# Editing a nanobody against an HPt domain

The nanobody covered a mostly helical surface of a bacterial HPt domain-containing protein, where a patch of hydrophobic side chains lay beside acidic residues from a loop and the adjoining helix.

Target sequence: MTDTPIHSTLAHDPEFRDLVSAFVEELSARTGRIVNSIGRGDLDAAADLLHQLKGAAGIYGFNPIYQAAAEVEKLARDGSSEISERAKDLASLCKRATSTPE

Starting nanobody: QVQLVESGGGLVQAGGSLRLSCVVSGSLFSKAYMGWYRQAPGKQRELVAAIGRRGGALYVDSVKGRFTISKDNAKKTVYLQMNSLKPEDTADYFCNLIIVGYVTYKVWGQGTQVTVSS

All structures and outcomes here were computed, so every statement about binding is a prediction and not a measurement. Numbering is sequential along each chain and follows no antibody scheme. Residues belong to the nanobody unless marked as the target's.

At the start, the CDR2 backbone hydrogen-bonded to target E15, while L47 and L58 rested on the hydrophobic patch. Y33 in CDR1 lay against target D18 and L19, and K106 in CDR3 paired with target E26. Each trial edited the best design so far, called the parent sequence, which was replaced only when a variant improved on it.

## Trial 1: L58F

L58 in CDR2 nestled against target L10, F16 and I59. The computed call on L58F was worse. The variant could not be placed reliably on the target, so its contacts were unknown. A rigid aromatic ring may have fitted this patch less well than leucine.

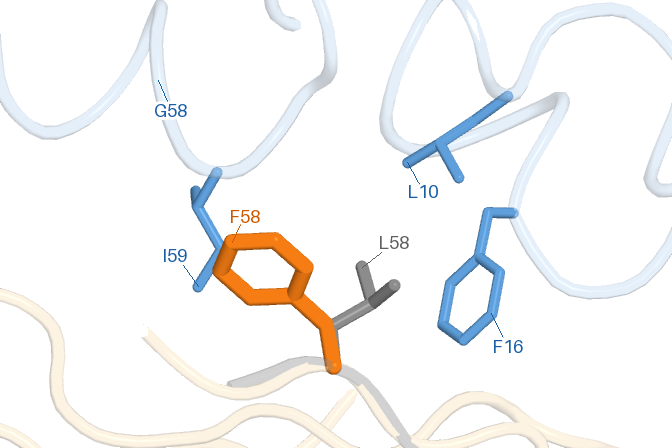
L58F laid onto the parent's pose, with the old side chain gray, the new one orange, and target L10, F16, G58 and I59 blue. The close-ups each come from a single predicted structure, whose polar contacts are dashed; only those that persist from model to model count as bonds in the text.

## Trial 2: A50P

A50, at the beginning of CDR2, had no consistent contact with the target. Introducing A50P greatly increased predicted affinity, and the variant became the parent sequence.

Proline pressed against target I59 and Y60. Elsewhere, V60 reached target I59, Y33 hydrogen-bonded to target D18, and D61 to target Y66. The compact nonpolar ring probably filled a gap over the hydrophobic patch and helped the surrounding surface settle.

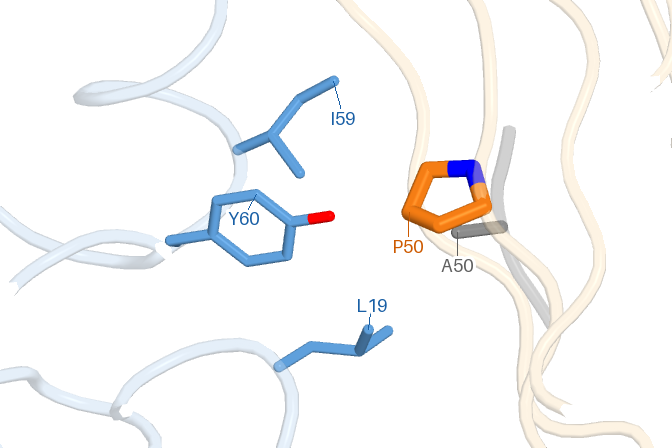
A50P beside target L19, I59 and Y60.

## Trial 3: G52D/L58Y

In CDR2, G52 grazed target E15 and F16, while L58 lay against target F16 and I59. In the G52D/L58Y variant, modelled binding was far weaker than in the parent sequence. No dependable complex emerged. An acid near target E15 and a bulky ring at position 58 were both plausible liabilities, but this trial could not separate them.

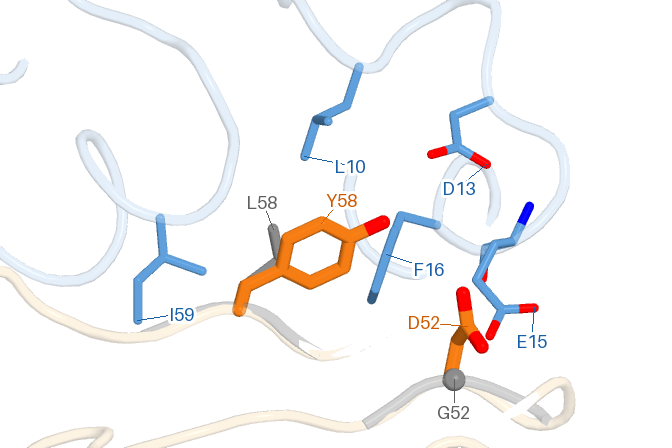
G52D/L58Y laid onto the parent's pose, near target L10, D13, E15, F16 and I59.

## Trial 4: R54M

R54 in CDR2 held target E15 through a salt bridge and a backbone hydrogen bond. Predicted engagement of the target by the R54M variant persisted essentially unchanged, and the edit was not kept.

Methionine preserved the backbone bond and leaned on target E15, while framework K43 came near the likewise positive target R77. The salt bridge appeared dispensable, perhaps because the backbone did most of the holding.

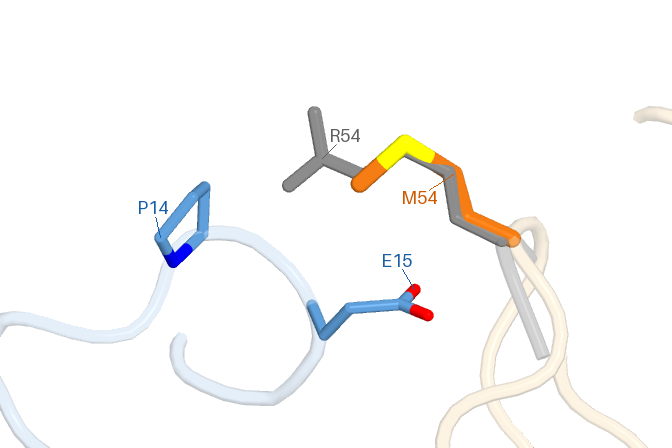
R54M next to target P14 and E15.

## Trial 5: I98T/K106R

In CDR3, I98 brushed target L19 and K106 formed a salt bridge with target E26. Engineered into the parent sequence, I98T/K106R tightened predicted binding, and both edits were carried forward.

Threonine remained marginal to target L19, and arginine kept the salt bridge. Framework Q44 gained contact with target D48, and K43 approached the like charge of target R77. Arginine's broad charged group may have paired better with the glutamate, but neither edit was tested alone.

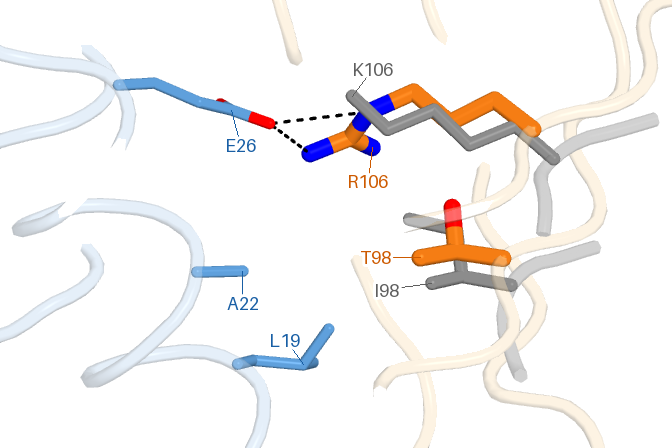
I98T/K106R with target L19, A22 and E26.

## Trial 6: Y33I/G52R

Y33 covered target D18 and L19 and hydrogen-bonded to the former, while G52 only skimmed target E15 and F16. For Y33I/G52R, the computed call was far worse. The variant had no trustworthy placement. Losing the aromatic ring, crowding the target loop with arginine, or both could have been responsible.

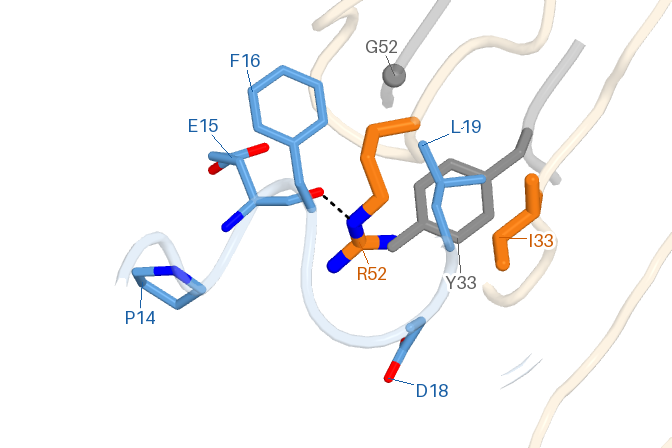
Y33I/G52R with target P14, E15, F16, D18 and L19.

## Trial 7: G52L

G52, lacking a side chain, made only faint contact with target E15 and F16. Introducing G52L decreased the nanobody's predicted affinity.

Leucine made fuller contact with both residues, and other gains included a salt bridge from R54 to target D13. However, G55 and G56 lost their backbone bonds to target E15, and D61 lost its bond to target Y66. The added bulk probably displaced the CDR2 turn, costing more than the new contacts returned.

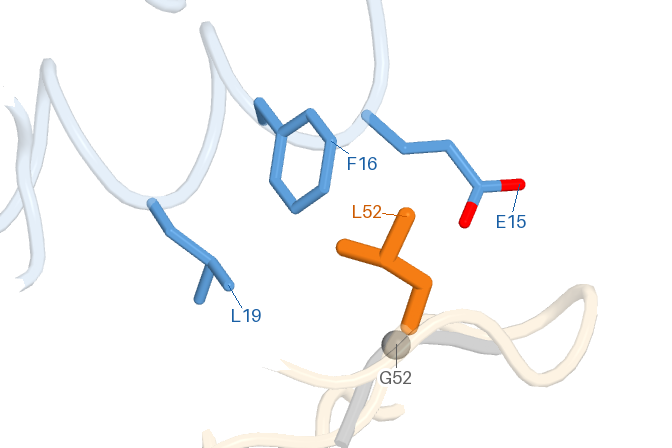
G52L beside target E15, F16 and L19.

## Trial 8: P50E

P50 sat against target I59 and Y60. In the P50E variant, the association was predicted to be much weaker than in the parent sequence.

Glutamate touched target L19 and hydrogen-bonded to target Y60, but gave up the packing against target I59. Y33 also lost its bond to target D18. The new hydrogen bond probably could not repay the cost of drawing a charge out of water into hydrophobic surroundings.

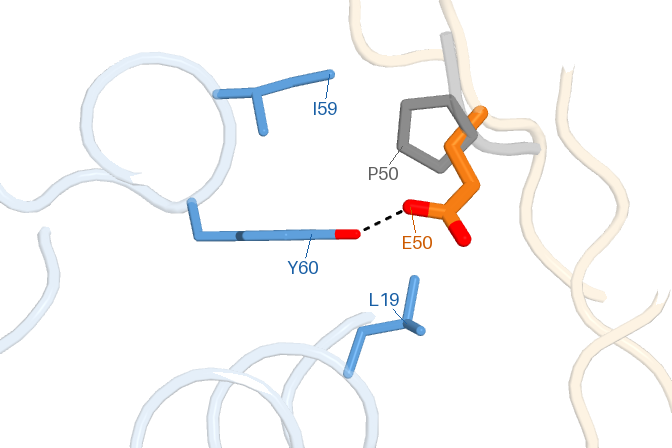
P50E among target L19, I59 and Y60.

## Trial 9: Y59L

The nanobody's Y59, in CDR2, made only glancing contact with target I59. Modelled engagement by the Y59L variant waned. Leucine was just as peripheral, and Y33 lost its hydrogen bond to target D18. The contacts offered no clear explanation, though tyrosine may have supported the nanobody's own structure.

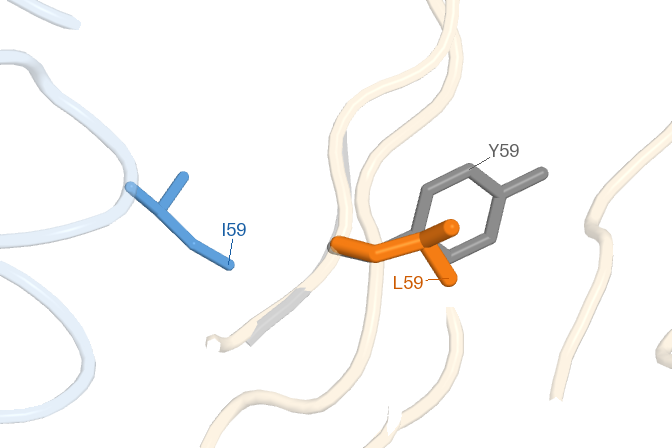
Nanobody Y59L near target I59.

## Trial 10: R54E/G56S

R54 and G56 both bonded to target E15 through their backbones, with R54 also resting against it. Built into the parent sequence, R54E/G56S roughly preserved predicted binding and was not retained.

The backbone bonds survived. Serine added a hydrogen bond to target E15 and contact with target F16, while E54 put a negative charge near target E15. A gain and a penalty may have cancelled, or both may have been small.

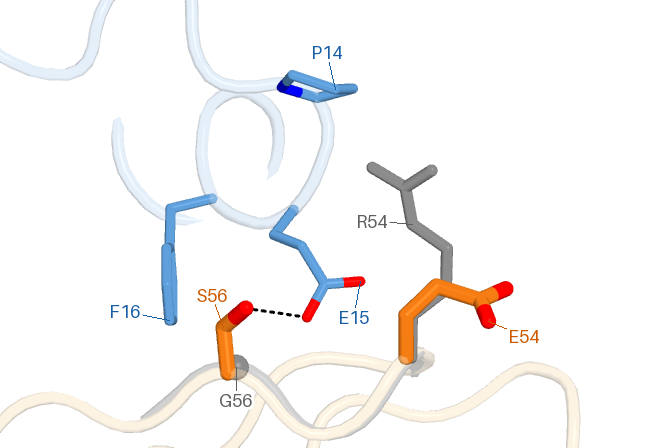
R54E/G56S alongside target P14, E15 and F16.

## Trial 11: Y59E

Y59 lay at the fringe of the interface, just reaching target I59. The computed call on Y59E was far worse. Glutamate kept that slight contact, but P50 parted from target Y60 and K43 lost a salt bridge with target D48. These changes suggested an indirect effect on how the nanobody was seated.

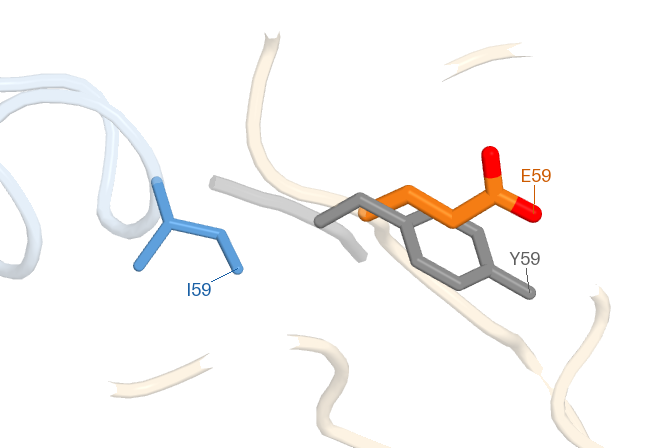
Nanobody Y59E beside target I59.

## Trial 12: A57G/T104I

A57 in CDR2 brushed target F16, and T104 in CDR3 lightly touched target A22, E25 and E26. Introducing A57G/T104I increased predicted affinity, and both edits joined the parent sequence.

Isoleucine settled against target A22 and E26, while glycine stayed marginal. L58 gained contact with target Y60, and K43 lost its salt bridge to target D48. Better nonpolar coverage of the helix may have helped, as may extra backbone freedom beside L58; their shares were not resolved.

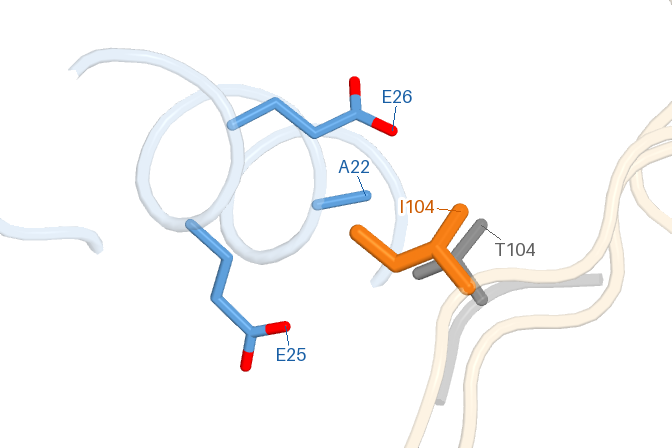
T104I with target A22, E25 and E26.

## Trial 13: G55K/Y59W

The backbone of the nanobody's G55 bonded to target E15, and Y59 skimmed target I59. In the G55K/Y59W variant, computed binding was far weaker than in the parent sequence. No reliable arrangement was found. The turn may have needed glycine's flexibility, or tryptophan may have been a poor structural substitute for tyrosine.

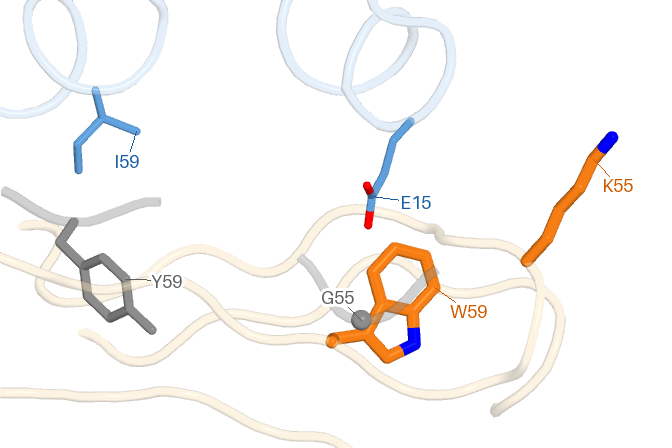
G55K/Y59W laid onto the parent's pose, with target E15 and I59.

## Trial 14: L58Y

L58 was now surrounded by target L10, F16, I59 and Y60. Predicted engagement by the L58Y variant waned sharply.

Tyrosine still met target L10 and F16 and hydrogen-bonded to target D13, but left target I59 and Y60. G55 also lost its backbone bond to target E15. Together with L58F, this suggested that leucine's shape spanned the patch better than an aromatic ring.

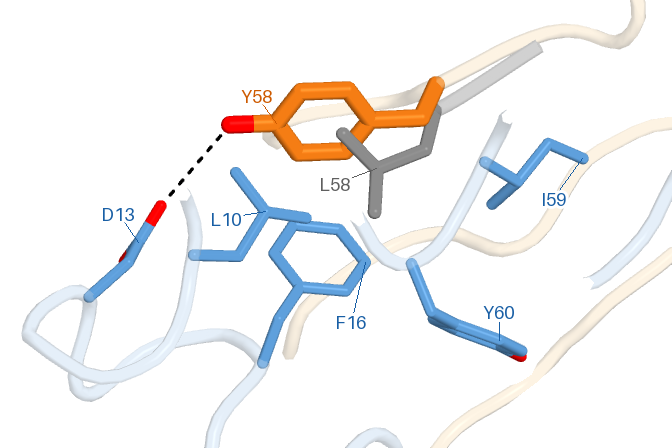
L58Y among target L10, D13, F16, I59 and Y60.

## Trial 15: Y33W

Y33 lay across target D18 and L19, hydrogen-bonding to the aspartate. Engineered into the parent sequence, Y33W loosened modelled binding. Tryptophan touched the same residues without the hydrogen bond, and L58 lost contact with target Y60, although K43 regained its salt bridge to target D48. The larger ring may have disturbed nearby packing.

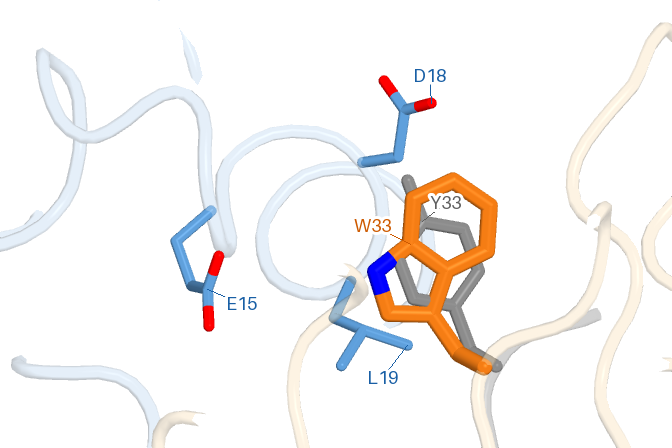
Y33W beside target E15, D18 and L19.

## Trial 16: Y59S

Y59 still had only a slight contact with target I59. For Y59S, the computed call was far worse.

Serine was similarly marginal. R53 gained a backbone bond to target E15, while L58 drew away from target Y60. With leucine, glutamate and serine all unfavorable, tyrosine seemed to brace the binding surface in a way that its target contacts did not reveal.

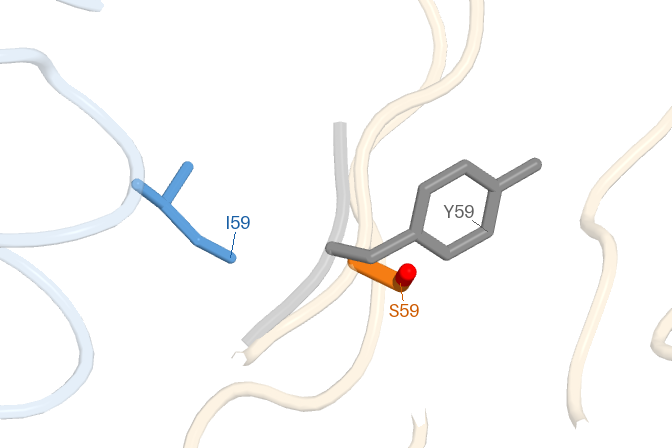
Nanobody Y59S next to target I59.

## Trial 17: Y33F

Y33F removed the hydroxyl from a tyrosine that hydrogen-bonded to target D18 and also lay against target L19. Introducing it left predicted affinity about unchanged, and the parent sequence kept tyrosine.

Phenylalanine retained the packing without the hydrogen bond. That bond therefore seemed to contribute little, making size or shape the likelier problem with tryptophan.

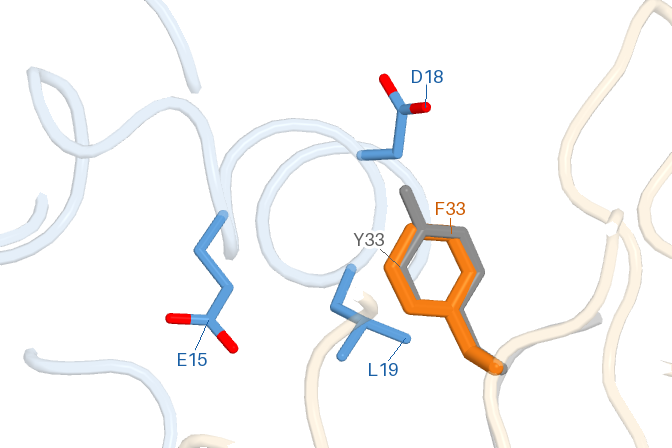
Y33F with target E15, D18 and L19.

## Trial 18: P50A/V100I

P50 rested on target I59 and Y60, and V100 in CDR3 on target D18. In the P50A/V100I variant, binding was expected to be far weaker than in the parent sequence.

Isoleucine extended its reach to target L19 and A22, but alanine scarcely met the hydrophobic patch. Q44 replaced R45 as a hydrogen-bond partner of target Q52. Given trial 2, losing proline was the likely cause, although V100I was never assessed alone.

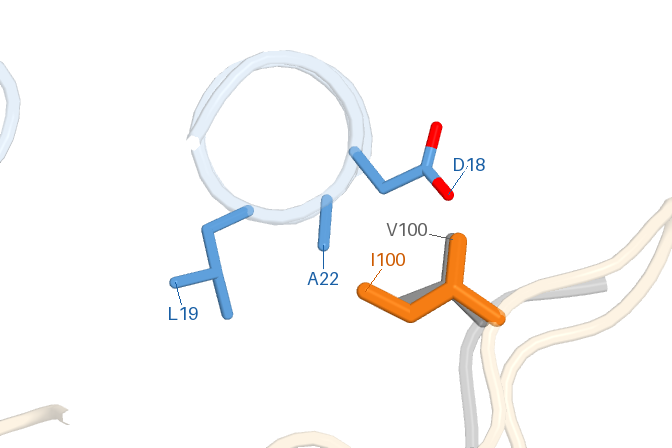
V100I near target D18, L19 and A22.

## Trial 19: L58V/Y59P

L58 contacted target L10, F16, I59 and Y60, while Y59 grazed target I59. Computed engagement by the L58V/Y59P variant fell steeply. Its position on the target was uncertain. Valine may have been too short to span the patch, and proline may have distorted the backbone as well as removing tyrosine.

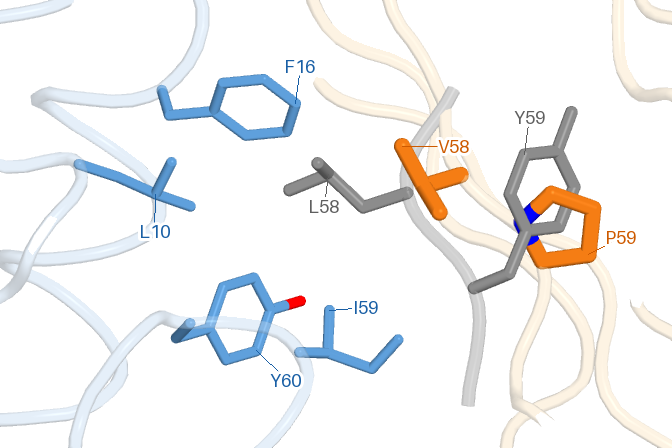
L58V/Y59P laid onto the parent's pose, with target L10, F16, I59 and Y60.

## A50P/A57G/I98T/T104I/K106R

The best design was the one reached in trial 12, which also carried the edits from trials 2 and 5. It was predicted to bind far better than the starting nanobody, and its interface was modelled with confidence.

Final nanobody: QVQLVESGGGLVQAGGSLRLSCVVSGSLFSKAYMGWYRQAPGKQRELVAPIGRRGGGLYVDSVKGRFTISKDNAKKTVYLQMNSLKPEDTADYFCNLTIVGYVIYRVWGQGTQVTVSS

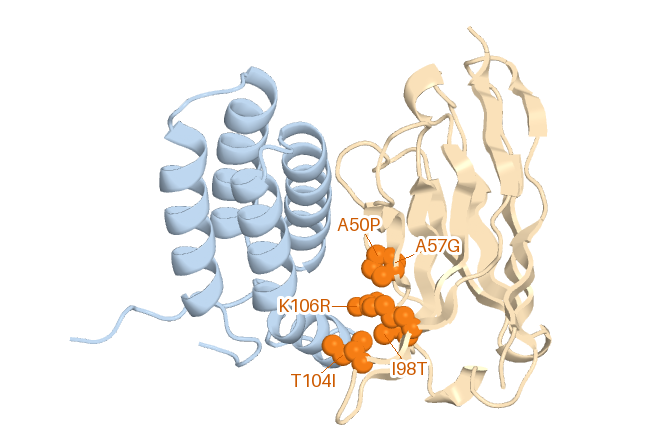
The whole complex, with the target pale blue, the nanobody pale orange and the side chains changed by A50P/A57G/I98T/T104I/K106R as orange spheres.

## What this target wants from a binder

The predictions favored closely fitting nonpolar side chains over target L10, F16, I59 and Y60. Proline at position 50 gave the clearest gain, and leucine suited position 58, with framework L47 and V60 completing the cover. Around target E15, they favored a CDR2 turn that offered backbone hydrogen bonds, with glycine at 52 and little demand on the side chain at 54.

Along the neighboring target helix, tyrosine or phenylalanine at 33 served about equally against target D18 and L19. Isoleucine at 104 and arginine at 106 complemented target A22 and E26, though each was favored only as part of a paired edit. Tyrosine at 59 was worth keeping despite its slight contact.

The predictions argued against alanine or glutamate at 50, bulk at 52, aromatic rings at 58 and tryptophan at 33. An added hydrogen bond or salt bridge did not rescue variants that disturbed the existing fit.